Interviewer: The target is a DUF3291 domain-containing protein from Streptosporangiales, possibly a single domain of it: MLRSRWIAGPAAGEPGPLVAALTDYRAHRLLDLPGIARQGRSLSRLWPTLPGAVGMWLWADIGARRVGSLSVWRAEDDLHAFVRLPAHVRIMRAYRHRGTLRSRTWRIDTLDRTALHRDLTSGLSLHAGGA

The starting design is a 65-residue minibinder: MEELEEELEKLFKKQGSKGGNFFMFLFVRIILEKDDPENVEAFKKQVAATLGPDSPEAKLFFKLL

Here is the predicted structure of the unmutated complex.
């Protein structure tokens, strides 16, 4: 599994409780992964300006044809506002028919990147079974 | 974007499974890690050393950097 550097947002110092979100996109074709990864990377450049964004990782599992993100937000409303951004909606529509998207959200008491990495690894194992 | 994806598809089909997996892994790794300038220089060197600096394959990867 490949993982980006932690990409911080404006709420990086928020003490908690926080909202975590895992997205997991499995592409039908291996050759769609570079395009999806580029779109995800482009979207992540917004992070320093996203209201309520604490931070995020981009991740990829090439062997499983999977890419996605793990993001952390000050509040659920901040996550929902991000999901509705036109740039995010455009990407979702462009790739809707090229694979399967799964997502999960949960609450965390405080930012602990070691625990989030375990959550990422555990969450990917659960979604791998849902093919 | 479409043009780059077509060139990647040709590259993957041209290589054996081991070569195609290498190019895919390197391509996605560059996308995720290229925002660090030290990584960009390392990737340029790796691409040139592995593929030859003038090869069609290397040209494709240099478009990412």
């Amino acid at each position: 599994m490949l993982r980006s550097r932690w990409i911080a947002g404006p709420a990086a110092g928020e003490p908690g409780p926080l909202v975590a979100a895992l997205t997991d996109y499995r592409a039908h074709r291996l050759l769609d992964l570079p395009g999806i990864a580029r779109q995800g990377r482009s979207l992540s450049r917004l992070w320093p300006t996203l209201p309520g964004a604490v931070g995020m990782w981009l991740w990829a599992d090439i062997g499983a044809r999977r890419v996605g993100s793990l993001s952390v937000w000050r509040a659920e409303d901040d996550l929902h506002a991000f999901v509705r951004l036109p740039a995010h909606v455009r990407i979702m529509r462009a790739y809707r028919h090229r694979g399967t998207l799964r997502s999960r959200t949960w609450r965390i008491d405080t930012l602990d990147r070691t625990a989030l990495h375990r959550d990422l690894t555990s969450g990917l194992s659960l979604h791998a079974g849902g093919a | 974007m479409e043009e780059l994806e077509e060139e990647l598809e040709k590259l993957f089909k041209k290589q054996g499974s081991k070569g195609g997996n290498f190019f895919m892994f390197l391509f996605v790794r560059i996308i995720l890690e290229k925002d660090d300038p030290e990584n960009v220089e390392a990737f340029k060197k790796q691409v040139a050393a592995t593929l030859g600096p003038d090869s069609p394959e290397a040209k494709l990867f240099f478009k990412l950097l």

Designer: All structures and outcomes here are predictions, and none has been tested by experiment.

Interviewer: The first mutant is E5R/L8K, in the binder's first helix. What do those residues touch, and how does it fare?

Designer: E5 grazes the target's G35, and L8 rests on its P34. The mutant underperforms the starting design, our reference, in silico, and has no reliable bound pose. Lysine may suit the nonpolar proline poorly, and added positive charge may be unwelcome near the target's arginines. The two effects can't be separated.

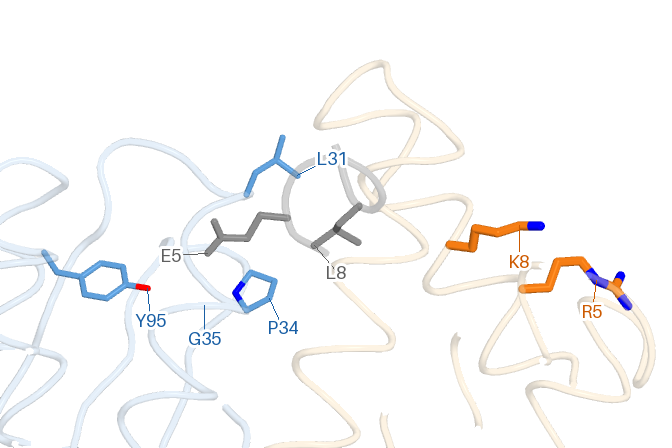
E5R/L8K overlaid on the reference pose by target L31, P34, G35 and Y95, with old side chains gray, new ones orange and target residues blue. Each close-up shows one of several predicted models, with close polar atoms joined by dashes; the discussion ignores those that don't recur across predictions.

Interviewer: What about L32I, in the binder's second helix?

Designer: L32 sits against target L2 and L58. The predicted effect is negative, and the binder can't be placed with confidence. Isoleucine is just as hydrophobic but branches closer to the backbone, so leucine's shape probably matters here.

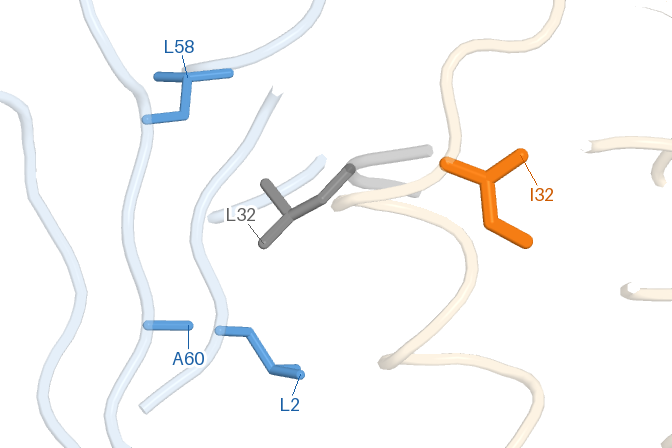
L32I overlaid on the reference pose, with target L2, L58 and A60.

Interviewer: Next is L8F/F27M, one mutation in each of those helices.

Designer: Both original residues lean on target P34. The mutant comes out about level with the reference and isn't kept. M27 still meets P34, and binder V28 now joins it, but F8 finds no lasting contact and binder M1 leaves target R38. Gains and losses may cancel.

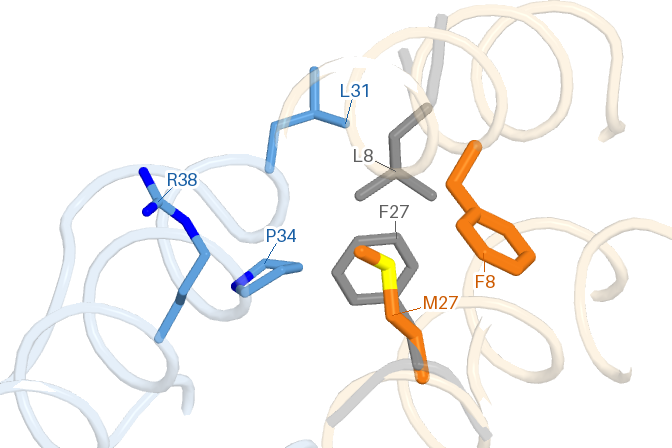
L8F/F27M with target L31, P34 and R38.

Interviewer: And L4E/E9V, both in the first helix?

Designer: L4 has no persistent target contact, while E9 forms a salt bridge with target R29 and lies against target L31. The pair is expected to hurt, and no dependable pose emerges. Valine can't make that salt bridge and is less comfortable in a helix, so E9V is a plausible cause, though it isn't isolated.

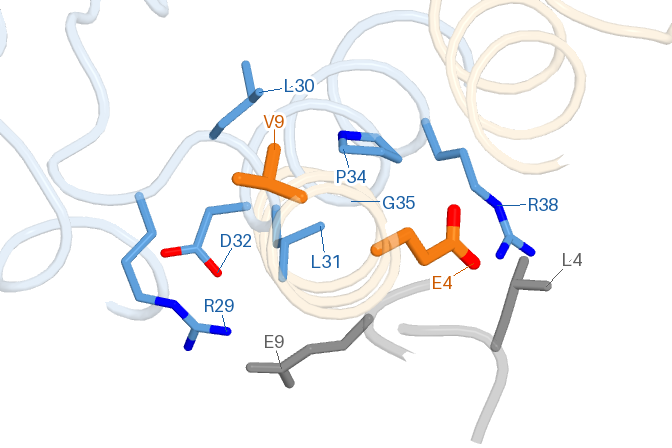
L4E/E9V overlaid on the reference pose, with target R29, L30, L31, P34 and R38 among the residues drawn.

Interviewer: What happens with R29T in the binder?

Designer: This arginine, in the second helix, lies against target L2. The mutant underperforms in silico, with its placement uncertain. Arginine's long stem offers a nonpolar surface to a leucine, and threonine is probably too short to replace it.

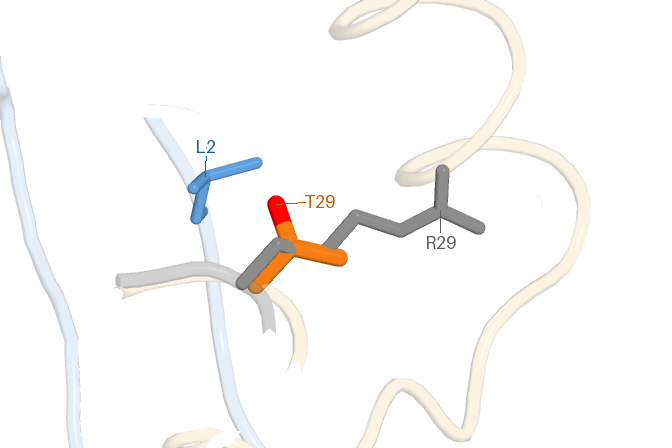
R29T with target L2.

Interviewer: Then F25Y/R29K, a helical turn apart.

Designer: Both F25 and R29 contact target L2. Here the predicted effect is positive, and this becomes the reference. Y25 keeps L2 and also reaches target I62, K29 stays on L2, and binder V28 picks up target P34. Tyrosine extends the aromatic side chain, while lysine preserves the long stem that threonine lacks. Either or both could be responsible.

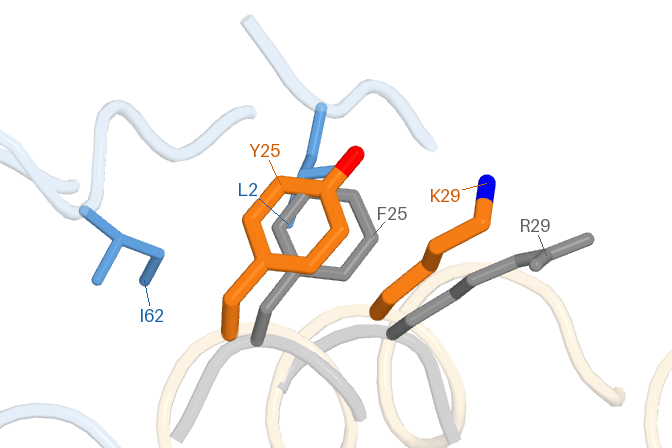
F25Y/R29K with target L2 and I62.

Interviewer: How does E9P/K29P compare with that?

Designer: In this reference, E9 rests on target L31 and K29 on target L2. The mutant underperforms by a wide margin in silico and has no trustworthy pose. Proline lacks the backbone NH that a helix needs for hydrogen bonding, so both interface helices are probably disturbed.

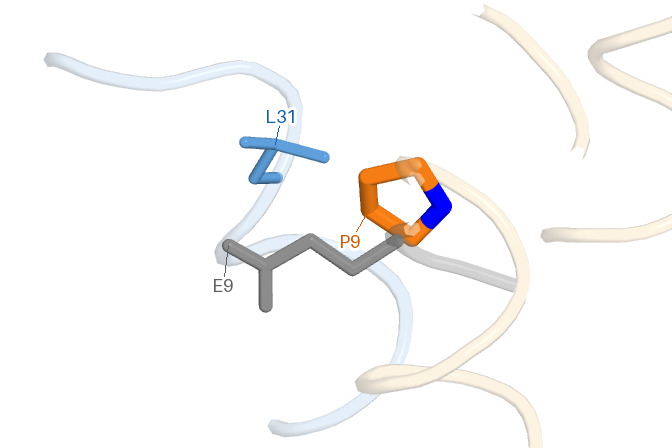
E9P overlaid on the reference pose, with target L31.

Interviewer: And F23L, in the second helix?

Designer: F23 makes no regular contact with the target. The mutation is expected to hurt. L23 doesn't engage the target either, but binder E5 loses the salt bridge it makes with target R38 in the reference, while binder I31 gains target P34. The phenylalanine may support the binder's own fold, though the contacts don't establish that.

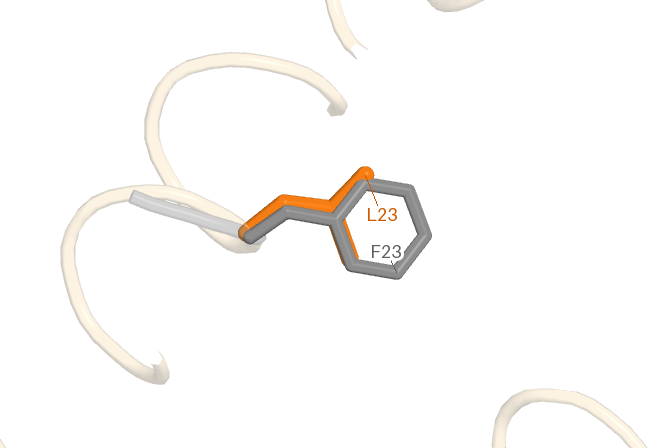
F23L, with no target residue near enough to draw.

Interviewer: What does E9L do?

Designer: It replaces the glutamate lying against target L31, and the predicted effect is negative. L9 only brushes target L31 and P34, and binder L8 slips off P34 as binder I31 moves onto it. Extra hydrophobicity seems to buy nothing at this position, perhaps because the first helix sits differently.

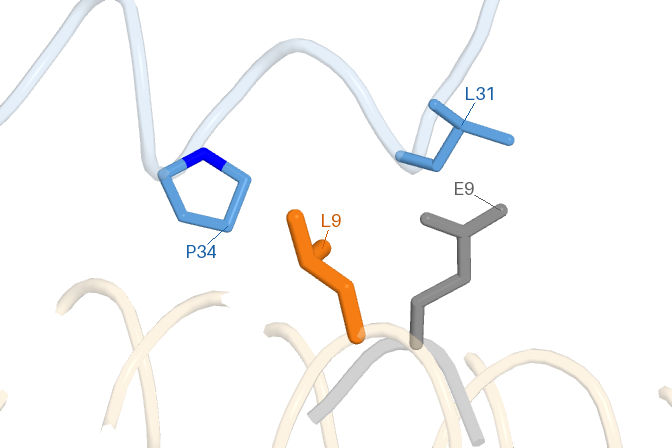
E9L with target L31 and P34.

Interviewer: Next door, there's L8I.

Designer: L8 is the first helix's contact with target P34. This mutant falls far below the reference in silico, leaving no credible pose. Only the branching changes, so I infer that isoleucine's bulk beside the backbone fits badly against the proline or within the helix.

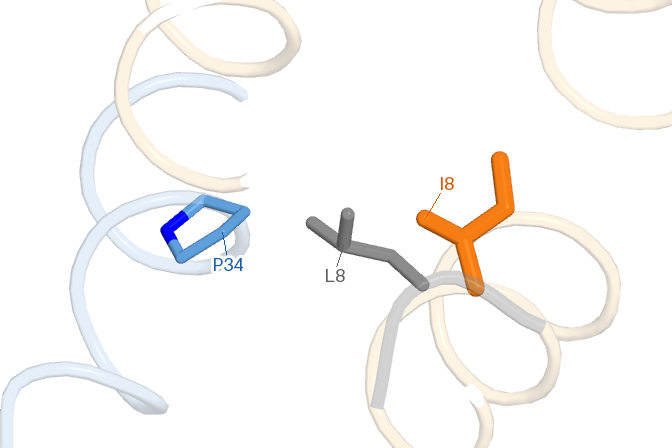
L8I with target P34.

Interviewer: What about I31E, late in the second helix?

Designer: I31 nestles against target A37, R38 and R41, with a backbone hydrogen bond to R41. The change is expected to hurt. E31 keeps that bond, still touches A37 and R38, and forms a salt bridge with R38. However, its side chain no longer lies against R41, binder E5 loses R38, and binder K34 comes near R38's like charge. The new salt bridge apparently just replaces an existing one, at the cost of nonpolar contact.

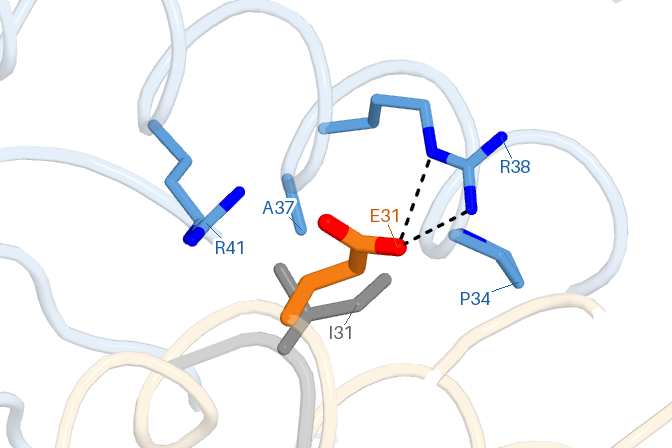
I31E with target P34, A37, R38 and R41.

Interviewer: And M24V, in the same helix?

Designer: M24 touches target L30, L31 and P34. The mutant outperforms in silico and is the new reference. V24 gives up L31 but holds L30 and P34. Binder N21 now meets L30, and binder L32 gains a backbone hydrogen bond to target R41. A smaller, less flexible side chain may let the helix settle more snugly.

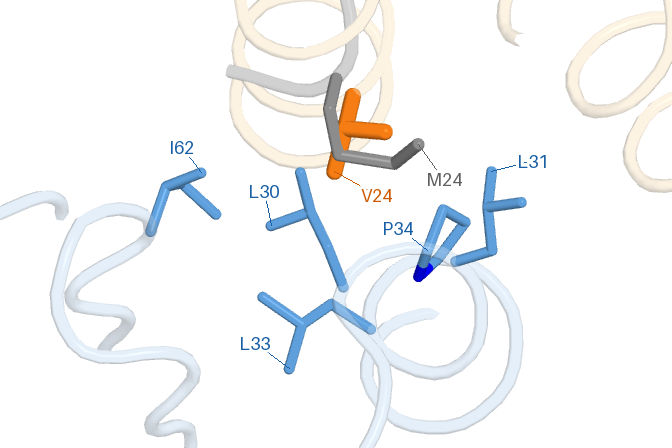
M24V with target L30, L31, L33, P34 and I62.

Interviewer: Now E5Y/L32Q.

Designer: E5 is salt-bridged to target R38. L32 contacts target L2, L58 and W59, besides its backbone bond to R41. The predicted effect is strongly negative, with no well-defined pose. Tyrosine removes the charge pairing, and glutamine puts a polar amide into a hydrophobic patch. Both probably cost something, in unknown shares.

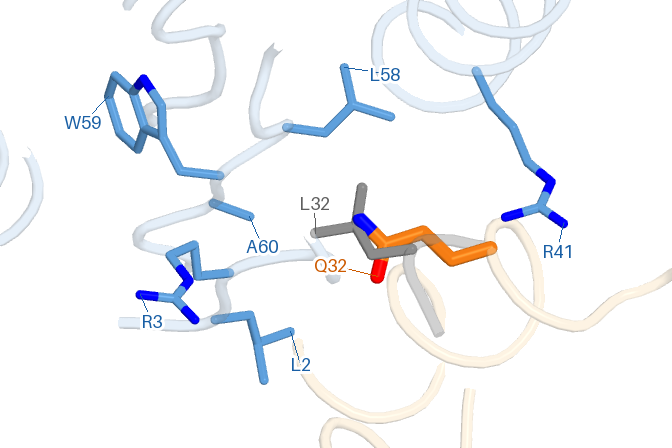
L32Q with target L2, R3, R41, L58, W59 and A60.

Interviewer: What about L4E again, as L4E/V47I?

Designer: Neither L4 nor V47, which is in the third helix, holds a contact with the target. Together the mutations are expected to help, and both go into the reference. E4 forms a salt bridge with target R38, and binder E2 takes over from M1 against that arginine, although L32's backbone bond to target R41 is lost. I47 stays off the interface. The added charge pairing is an appealing explanation, and suggests E9V was the trouble in L4E/E9V, but I47 could contribute through the fold.

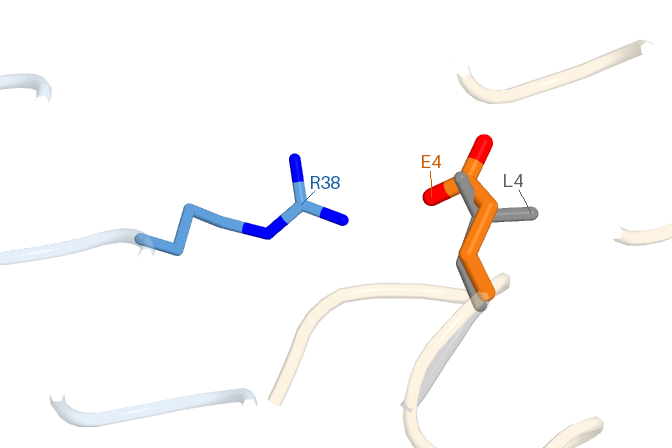
L4E with target R38.

Interviewer: How does E33Q fare?

Designer: E33, at the end of the second helix, just skims target L2 and R3. The prediction is essentially unchanged, so the reference stays. Q33 makes a hydrogen bond to R3's backbone, but a bond at the rim competes with water and may add little.

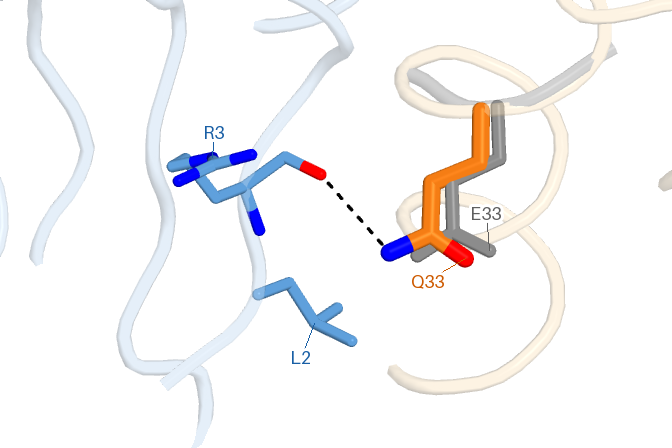
E33Q with target L2 and R3.

Interviewer: And combined, as L8F/E33Q?

Designer: L8 still sits on target P34, with E33 at the fringe by L2 and R3. This mutant underperforms in silico. F8 touches target L31 and P34, Q33 again bonds to R3's backbone, and binder V24 gains target L33, so the contacts don't explain the drop. Since E33Q alone is neutral, L8F is the likelier cause. It was tolerated alongside F27M in the starting design, so room for its ring may depend on the neighbors.

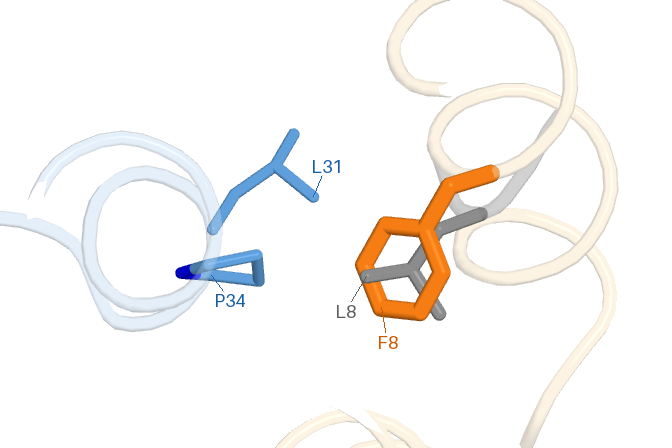
L8F with target L31 and P34.

Interviewer: Which design is best overall?

Designer: The one carrying L4E/M24V/F25Y/R29K/V47I. It far outperforms the starting design in silico, and its interface is predicted with confidence.

Its sequence is: MEEEEEELEKLFKKQGSKGGNFFVYLFVKIILEKDDPENVEAFKKQIAATLGPDSPEAKLFFKLL

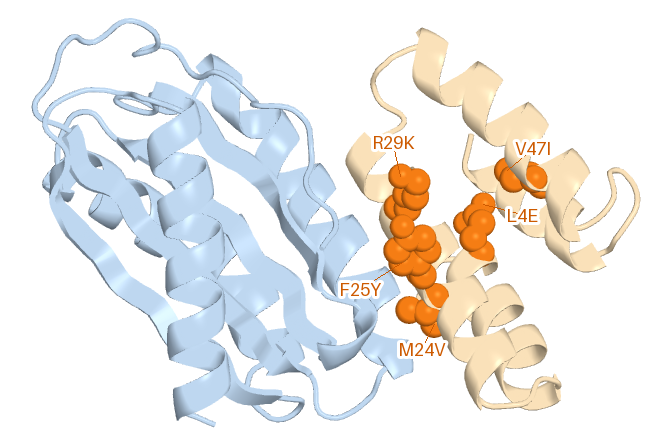
The final complex, with the target pale blue, the binder pale orange and side chains that differ from the start as orange spheres.

Interviewer: So what does this target want from a binder?

Designer: The predictions favor well-fitted nonpolar side chains bordered by acidic ones. On the target's L30, L31 and P34 patch, that means leucine at binder position 8 and a compact valine at 24, supported by F12 and F27. Around the target's L2, L58, W59 and I62, the favored set is an aromatic Y25, V28, a long side chain such as lysine at 29, and leucine at 32. Binder I31 is better left nonpolar against target A37 and R41.

At the edge, binder E4 and E5 pair with target R38, and binder D35 with target R41. Glutamate at binder position 9 and phenylalanine at 23 are also worth keeping, though the latter stays off the target.

The predictions disfavor isoleucine at binder positions 8 and 32, a short side chain at 29, prolines in the interface helices, and polar or charged replacements for the nonpolar contacts. A new hydrogen bond or salt bridge is no guarantee of a predicted gain, especially when it displaces a contact the binder already has.